Designing a minibinder against a DUF3168 protein

The target is a DUF3168 domain-containing protein from Xaviernesmea. The site considered here spans several of its strands and the loops beside them.

Target sequence: MSAAGPLQAALVAYLSADAPLTALIGAHGICDRLVPATTPRPYLRILDIDSRDISGDLMPLWEHGLRLLVVGPEGGHRVVETVAARLRLLLDNAALTLNGHHLASLACQSCRIRRDETLKGHVAELTLRAVTEPA

Starting minibinder, 69 residues: DLFDYEPSGDLREFGRWALERAKVIRYLNPELKEEFVEFVAEYLDENGLAKGPWREKLIQKVREILESA

In silico complex, binder last:
């Protein structure tokens, strides 16, 4: 069984504990499902976690791709960039405690900022890579 | 690079490559056995797997191939 659930739970707990981040997005600024249109911006949404068994014929090993989206207000390029920068600082090589699993590594792979026509605001999409083993 | 690894970043693909490359090293360049083990270990360190049972098993299998008669 993959560590996708424990990884998401640990990620939310870790990010929610960071005072500079919560000052930017609010104490409840991390969303992992449909976001009401009235949600204050900026906010952070966890888009998905895609997990792949990379064990081969060796020991259990899992790779996870995570996509996070920072959603900013219209004209809010700088605020989105600030939140994204904090996220990269927090998440690159972060040590998370996962229930029942060991996080071997976590790294930020990419961050792309763009204007989103549907959301009518600037967004930053962060792609992370995590590697886990059973505990 | 002495060992010609491409592509990068995918640990599963690297593991497969390392096991096959060990066979080549053993046959063509047996004097480079320890250098190859060090290369494998360093790649894993740099790509987020500095410890753990998967890492140790890969290195064990690489060594077994290099030392096989």
């Amino acid at each position: 069984m993959s560590a996708a659930g424990p990884l998401q739970a640990a990620l939310v707990a870790y990010l929610s504990a960071d005072a500079p981040l919560t000052a930017l997005i609010g104490a409840h600024g991390i969303c992992d499902r449909l976001v009401p249109a009235t949600t204050p911006r900026p906010y952070l949404r966890i888009l998905d976690i895609d997990s792949r068994d990379i064990s081969g014929d060796l020991m259990p090993l899992w790779e996870h791709g995570l996509r996070l989206l920072v959603v900013g207000p219209e004209g809010g390029h700088r605020v989105v960039e600030t939140v994204a920068a904090r996220l990269r600082l927090l998440l690159d090589n972060a040590a998370l405690t996962l229930n029942g699993h060991h996080l071997a590594s976590l790294a930020c792979q990419s961050c792309r900022i763009r204007r989103d026509e549907t959301l009518k605001g600037h967004v930053a999409e962060l792609t992370l890579r995590a590697v886990t083993e059973p505990a | 690079d002495l060992f010609d690894y491409e592509p990068s970043g995918d640990l599963r693909e690297f593991g497969r490559w390392a096991l096959e490359r060990a066979k080549v090293i053993r046959y063509l360049n047996p004097e480079l056995k320890e250098e190859f083990v060090e290369f494998v270990a360093e790649y894993l360190d740099e790509n987020g797997l500095a410890k753990g049972p998967w890492r140790e098993k890969l290195i064990q299998k690489v060594r077994e191939i290099l030392e096989s008669a």

All structures and outcomes here are computed predictions about the interface, not measurements. Mutations are always in the binder, and each mutant is made from and compared with the working design, the best so far.

1. The starting design has no reliable placement on the target, so its contacts are unknown. Does changing arginine 12 to methionine, tryptophan 54 to valine and lysine 57 to isoleucine improve predicted binding? Prediction: No, it makes it worse. The mutant cannot be placed either, so no contact explains why.

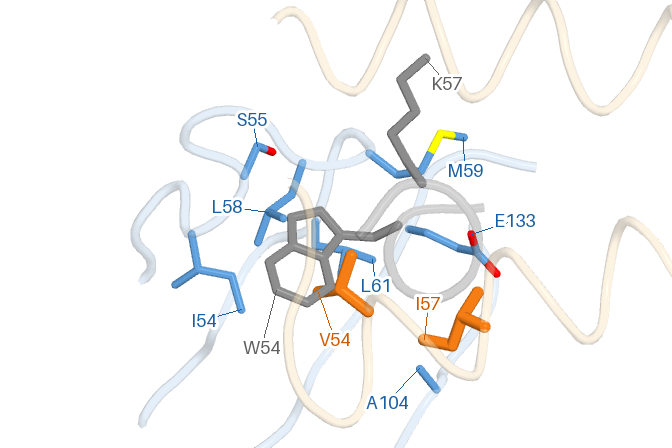
Tryptophan 54 to valine and lysine 57 to isoleucine, with old side chains gray, new ones orange and target residues, including Leu58, Met59 and Leu61, blue. The close-ups each come from a single predicted structure, whose polar contacts are dashed; only those that persist from model to model count as bonds in the text.

2. You need a binder at least as good as the still unplaced starting design. Does changing glycine 48 to serine, proline 53 to asparagine and tryptophan 54 to tyrosine clear that bar? Prediction: No, it falls short, and its position remains uncertain.

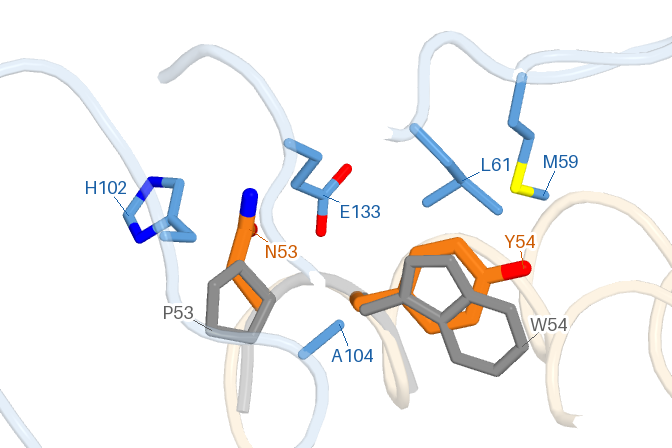
Tryptophan 54 to tyrosine and proline 53 to asparagine near target Met59, Leu61 and Glu133, with the old binder overlaid on the new pose.

3. If you changed glycine 52 to lysine, proline 53 to lysine and lysine 61 to valine, in and just before helix 3, would you expect a stronger or weaker binder? Prediction: Weaker. Again there are no dependable contacts to interpret.

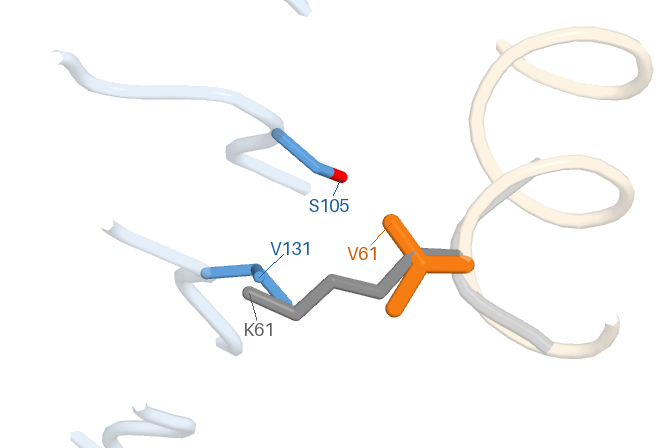
Lysine 61 to valine with target Ser105 and Val131, the old binder overlaid on the new pose.

4. Take phenylalanine 3 to leucine and alanine 50 to arginine, both in loops, with lysine 57 to asparagine in helix 3. Does this improve modelled binding, or is it a liability? Prediction: It improves binding, and this becomes the working design. The binder now has a defined position, with its Asn57 resting against target Leu58 and Met59 and hydrogen bonding to the Met59 backbone. The other new residues make no consistent contact, so a short polar side chain at 57 may be what helps, though it is not tested alone.

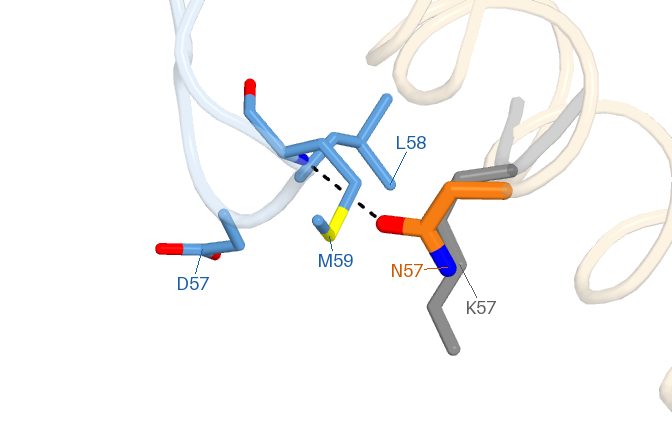
Lysine 57 to asparagine beside target Asp57, Leu58 and Met59.

5. Binder Gly9 grazes target Glu63 and Arg129, binder Leu49 lies against target Leu61, and binder Asn57 holds the target's Met59 backbone. True or false: glycine 9 to alanine, leucine 49 to phenylalanine and asparagine 57 to serine would favor predicted binding? Prediction: False; they would strongly disfavor it. The placement becomes unreliable, perhaps because phenylalanine crowds the interface or serine cannot reach the backbone.

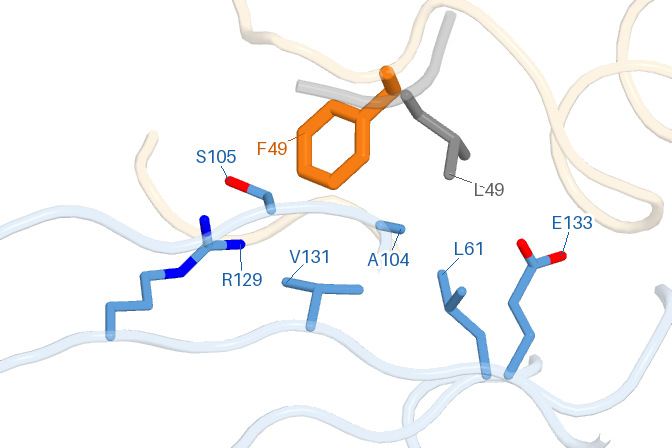
Leucine 49 to phenylalanine near target Leu61, Ala104 and Val131.

6. Binder Arg12 lies against target Ile54 and Gly56, binder Gly48 skims target Ala104 and Ser105, and binder Pro53 meets target Met59 and Glu133. Does changing arginine 12 to leucine, glycine 48 to methionine and proline 53 to tryptophan improve computed binding? Prediction: No, it makes it worse. No trustworthy complex emerges; the added bulk at 48 and 53 may be hard to fit.

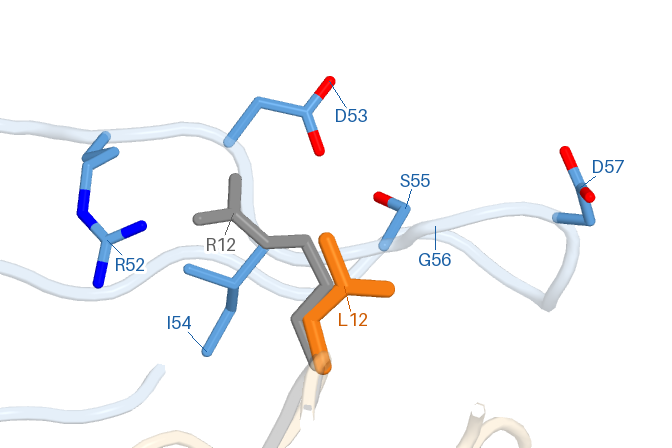
Arginine 12 to leucine near target Ile54 and Gly56, with the mutant overlaid on the earlier pose.

7. Consider arginine 16 to lysine, phenylalanine 39 to lysine and proline 53 to lysine. Only the proline has steady partners, target Met59 and Glu133. Does this mutant at least match the working design? Prediction: Yes, it surpasses and replaces it. Binder Lys53 lies against target Met59, and its backbone hydrogen bonds to target Glu133. Unlike proline, lysine has a backbone NH to donate, which may help. The same mutation appears in mutant 3, so any benefit seems to depend on the surrounding sequence.

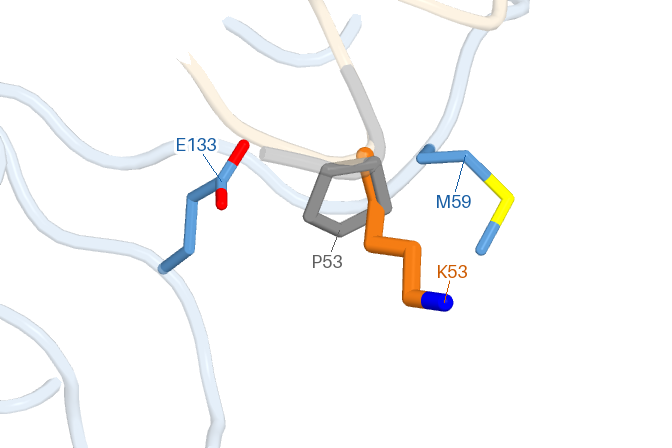
Proline 53 to lysine beside target Met59 and Glu133.

8. Binder Arg12 now touches target Ile54, while binder Asn57 still holds target Leu58 and Met59. With arginine 12 to lysine and asparagine 57 to aspartate, would you expect a stronger or weaker binder? Prediction: Stronger, and both mutations are kept. Binder Lys12 reaches target Gly56 as well as Ile54, and the aspartate keeps the asparagine's contacts. Its charged carboxylate may accept the backbone hydrogen bond better, but either mutation could contribute.

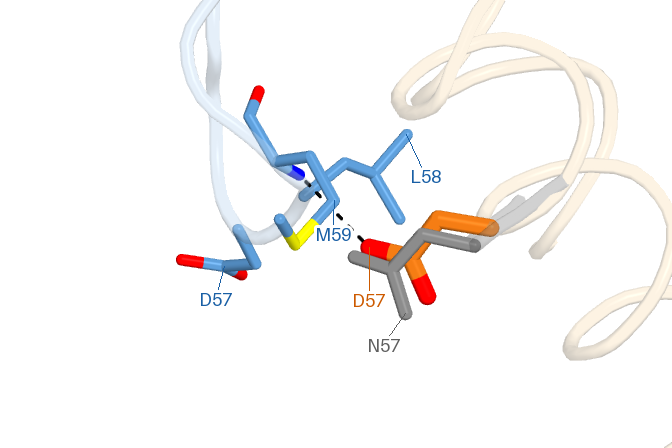
Asparagine 57 to aspartate beside target Asp57, Leu58 and Met59.

9. Binder Asn47, in helix 2, brushes target Ser105 and Arg129, and binder Asp57 bonds to target Met59. Does pairing asparagine 47 to arginine with aspartate 57 to asparagine improve modelled binding, or is it a liability? Prediction: It is a liability. Contacts at binder position 57 persist, but the new arginine sits near target Arg129. Repulsion between these positive charges, loss of the carboxylate, or both could be responsible.

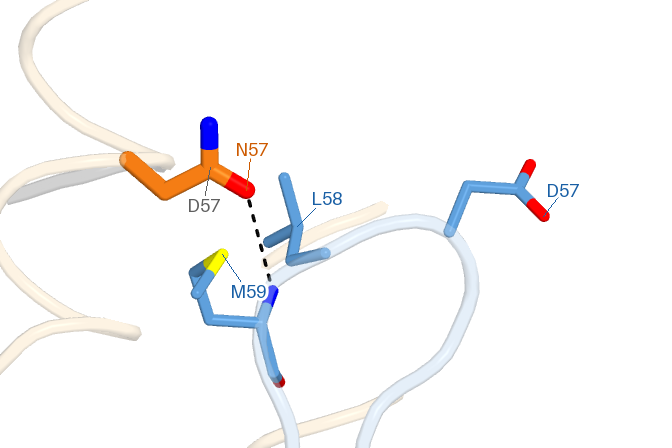
Aspartate 57 to asparagine near target Asp57, Leu58 and Met59.

10. Binder Lys12 and Asp57 both contact the target loop spanning Ile54 to Met59, while binder Val24 has no steady partner. True or false: lysine 12 to arginine, valine 24 to isoleucine and aspartate 57 to asparagine would favor predicted binding? Prediction: False; they would disfavor it. The arginine loses target Gly56 and approaches the positive target Arg52, while contacts at the other two positions are unchanged. This largely reverses mutant 8, supporting the lysine and aspartate pair.

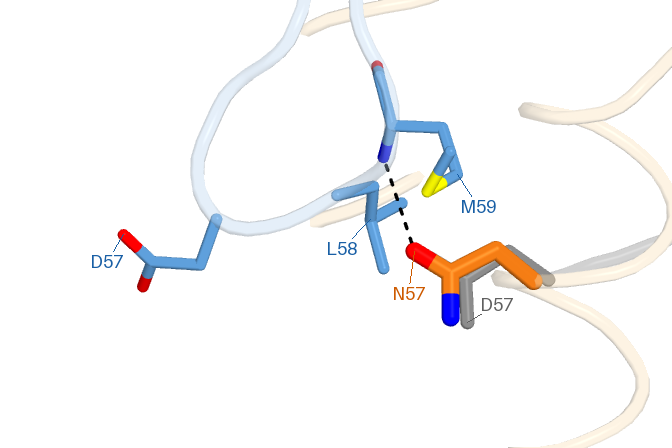
Aspartate 57 to asparagine with target Asp57, Leu58 and Met59.

11. Binder Pro7 and Lys51, in loops, and Arg26, in helix 1, make no consistent target contact. Does changing proline 7 to glycine, arginine 26 to alanine and lysine 51 to proline improve computed binding? Prediction: Yes, greatly, and all three are carried forward. The new residues make no steady contact either, but others rearrange. Binder Asp10 settles against target Arg52, binder Leu11 gains target Leu61, and binder Leu49 leaves target Leu61 for Ala104. Glycine frees a backbone and proline restrains one, so reshaped loops are a plausible cause.

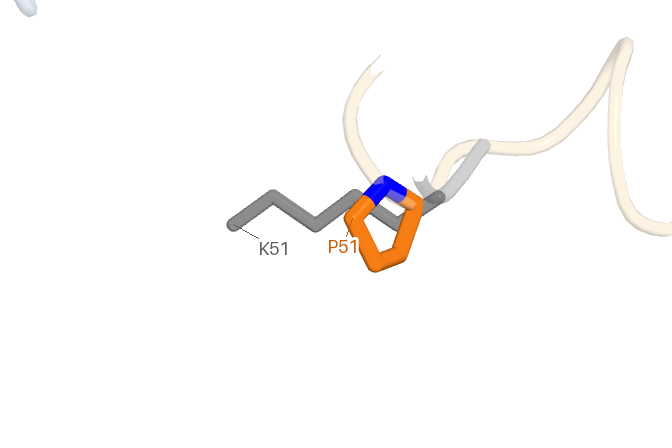
Lysine 51 to proline, with no target residue close enough to draw.

12. Binder Asn47 now hydrogen bonds to target Arg129, binder Leu49 covers target Ala104 and Val131, and binder Lys53 meets target Met59 and Glu133. Does changing asparagine 47 to serine, leucine 49 to alanine and lysine 53 to glutamate at least match the working design? Prediction: No, it falls far short, with no reliable placement. The shorter side chains probably give up contacts, and glutamate may repel target Glu133.

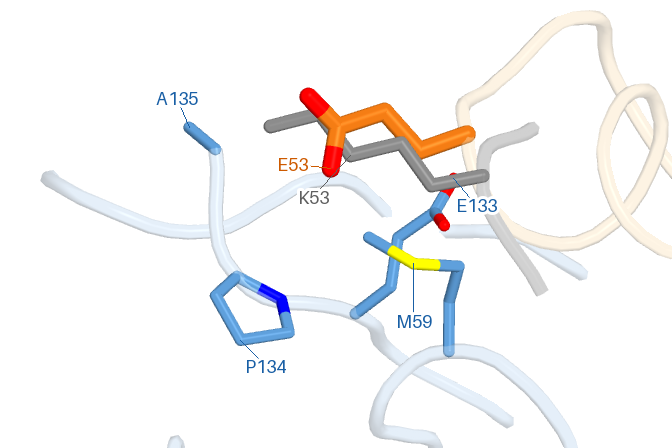
Lysine 53 to glutamate near target Met59, Glu133 and Pro134.

13. Binder Asp10 forms a salt bridge with target Arg52, the backbone of binder Gly48 bonds to target Ser105, and binder Asp57 holds target Leu58 and Met59. With aspartate 10 to phenylalanine, glycine 48 to aspartate and aspartate 57 to asparagine, would you expect a stronger or weaker binder? Prediction: Much weaker. The Ser105 bond survives, but the salt bridge goes, and the asparagine merely touches target Met59. Binder Leu49 also loses target Ala104, and binder Arg50 loses hydrogen bonds to target Asn93 and Leu103. A new bond from binder Ser8 to target Arg52 apparently cannot compensate.

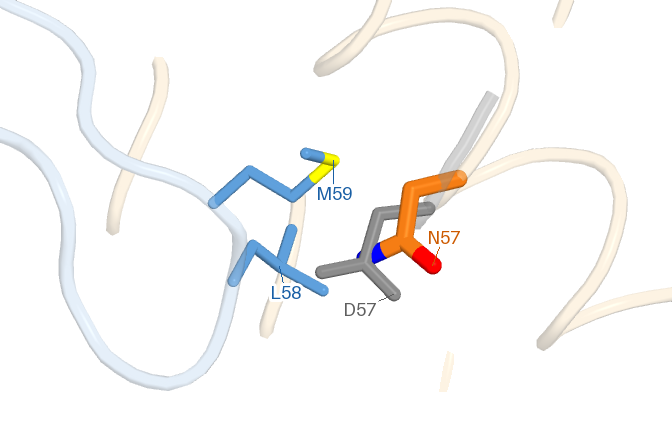
Aspartate 57 to asparagine beside target Leu58 and Met59.

14. Binder Arg50 hydrogen bonds to the backbones of target Asn93, Ala94, Leu103 and Ala104. Nearby, binder Leu49 covers target Ala104 and Val131, and binder Lys53 meets target Met59 and Glu133. Does changing leucine 49 to glutamine, arginine 50 to alanine and lysine 53 to arginine improve modelled binding, or is it a liability? Prediction: It is a severe liability, and the binder's position becomes uncertain. Likely reasons are that alanine cannot supply arginine's side-chain bonds and that glutamine suits a nonpolar patch poorly.

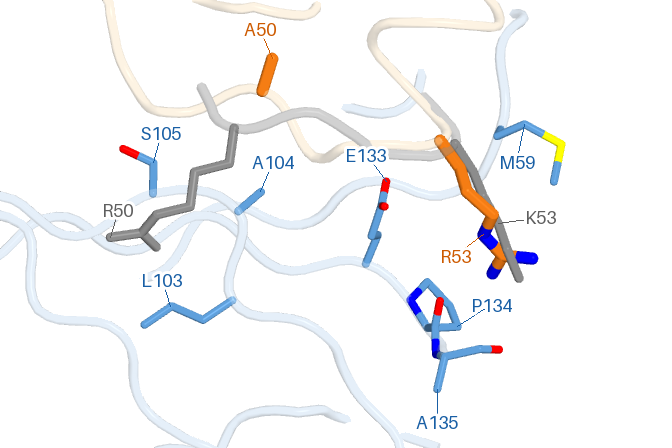
Arginine 50 to alanine and lysine 53 to arginine near target Met59, Leu103, Ala104 and Glu133, with the mutant overlaid on the earlier pose.

15. Binder Asn47 and Asp57 bond to target Arg129 and Met59 respectively, and binder Leu49 occupies its nonpolar patch. True or false: asparagine 47 to arginine, leucine 49 to tryptophan and aspartate 57 to tryptophan would favor predicted binding? Prediction: False; they would strongly disfavor it. The mutant cannot be placed with confidence, possibly through a mix of charge repulsion, crowding and a lost hydrogen bond.

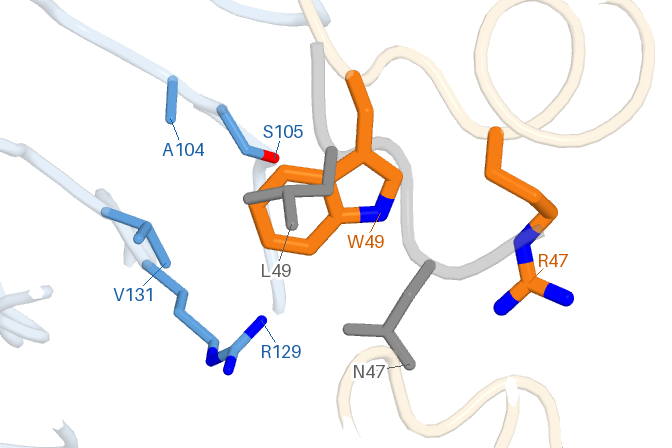
Leucine 49 to tryptophan and asparagine 47 to arginine near target Ala104, Ser105, Arg129 and Val131.

16. Binder Trp54 lies against target Ser55, Leu58, Met59 and Leu61 and hydrogen bonds to the Ser55 backbone. Target Leu58 also meets the binder's own Leu58 and, faintly, its Leu19. Does changing leucine 19 to alanine, tryptophan 54 to phenylalanine and leucine 58 to phenylalanine improve computed binding? Prediction: No, it makes it far worse, leaving no dependable complex. Phenylalanine lacks tryptophan's ring NH and some of its surface, which may matter, though the leucine mutations could also disturb the binder's fold.

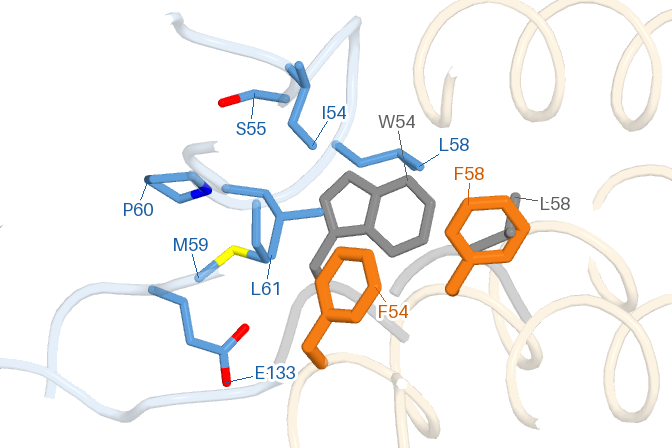
Tryptophan 54 to phenylalanine and leucine 58 to phenylalanine near target Ser55, Leu58, Met59 and Leu61, with the mutant overlaid on the earlier pose.

The best design overall is mutant 11, which also carries the mutations of mutants 4, 7 and 8. Its interface is modelled confidently, and it is predicted to bind far better than the start.

Final sequence: DLLDYEGSGDLKEFGKWALERAKVIAYLNPELKEEFVEKVAEYLDENGLRPGKWREDLIQKVREILESA

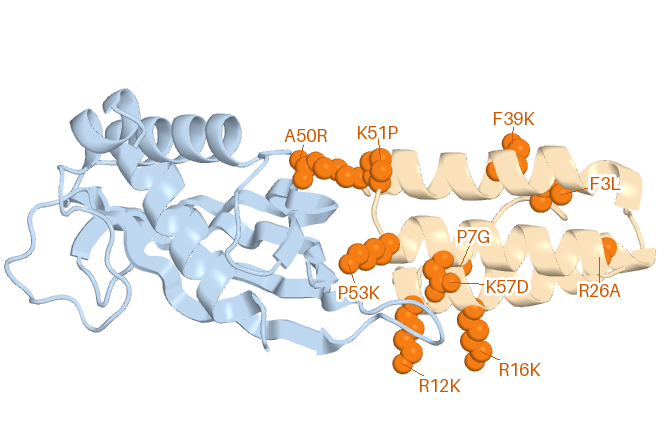
The whole final complex, with the target pale blue, the binder pale orange and side chains that differ from the start shown as orange spheres.

What does this target want from a binder? Since the mutations come in groups, preferences at single positions are inferences. The predictions favor covering the target's stretch from Ile54 to Leu61 with nonpolar surface while hydrogen bonding to its backbone. Binder Trp54 and a short acceptor at 57, preferably aspartate, do both jobs, supported by binder Leu11, Lys12, Leu58 and Lys61. Binder Lys53 adds contact with target Met59 and a backbone bond to target Glu133.

In the binder's loop, the predictions favor glycine at 48 beside target Ser105, a medium nonpolar leucine at 49 on target Ala104 and Val131, and arginine at 50 to bond with the target backbone. Binder Asp10 and Asn47 supply partners for target Arg52 and Arg129 respectively. Binder Gly7, Ala26 and Pro51 are favored as a set despite having no steady contacts.

The predictions disfavor combinations that put like charges near target Arg52, Arg129 or Glu133, shrink or enlarge binder Leu49 or make it polar, or remove the polar contacts of binder Asp10, Arg50, Trp54 and Asp57.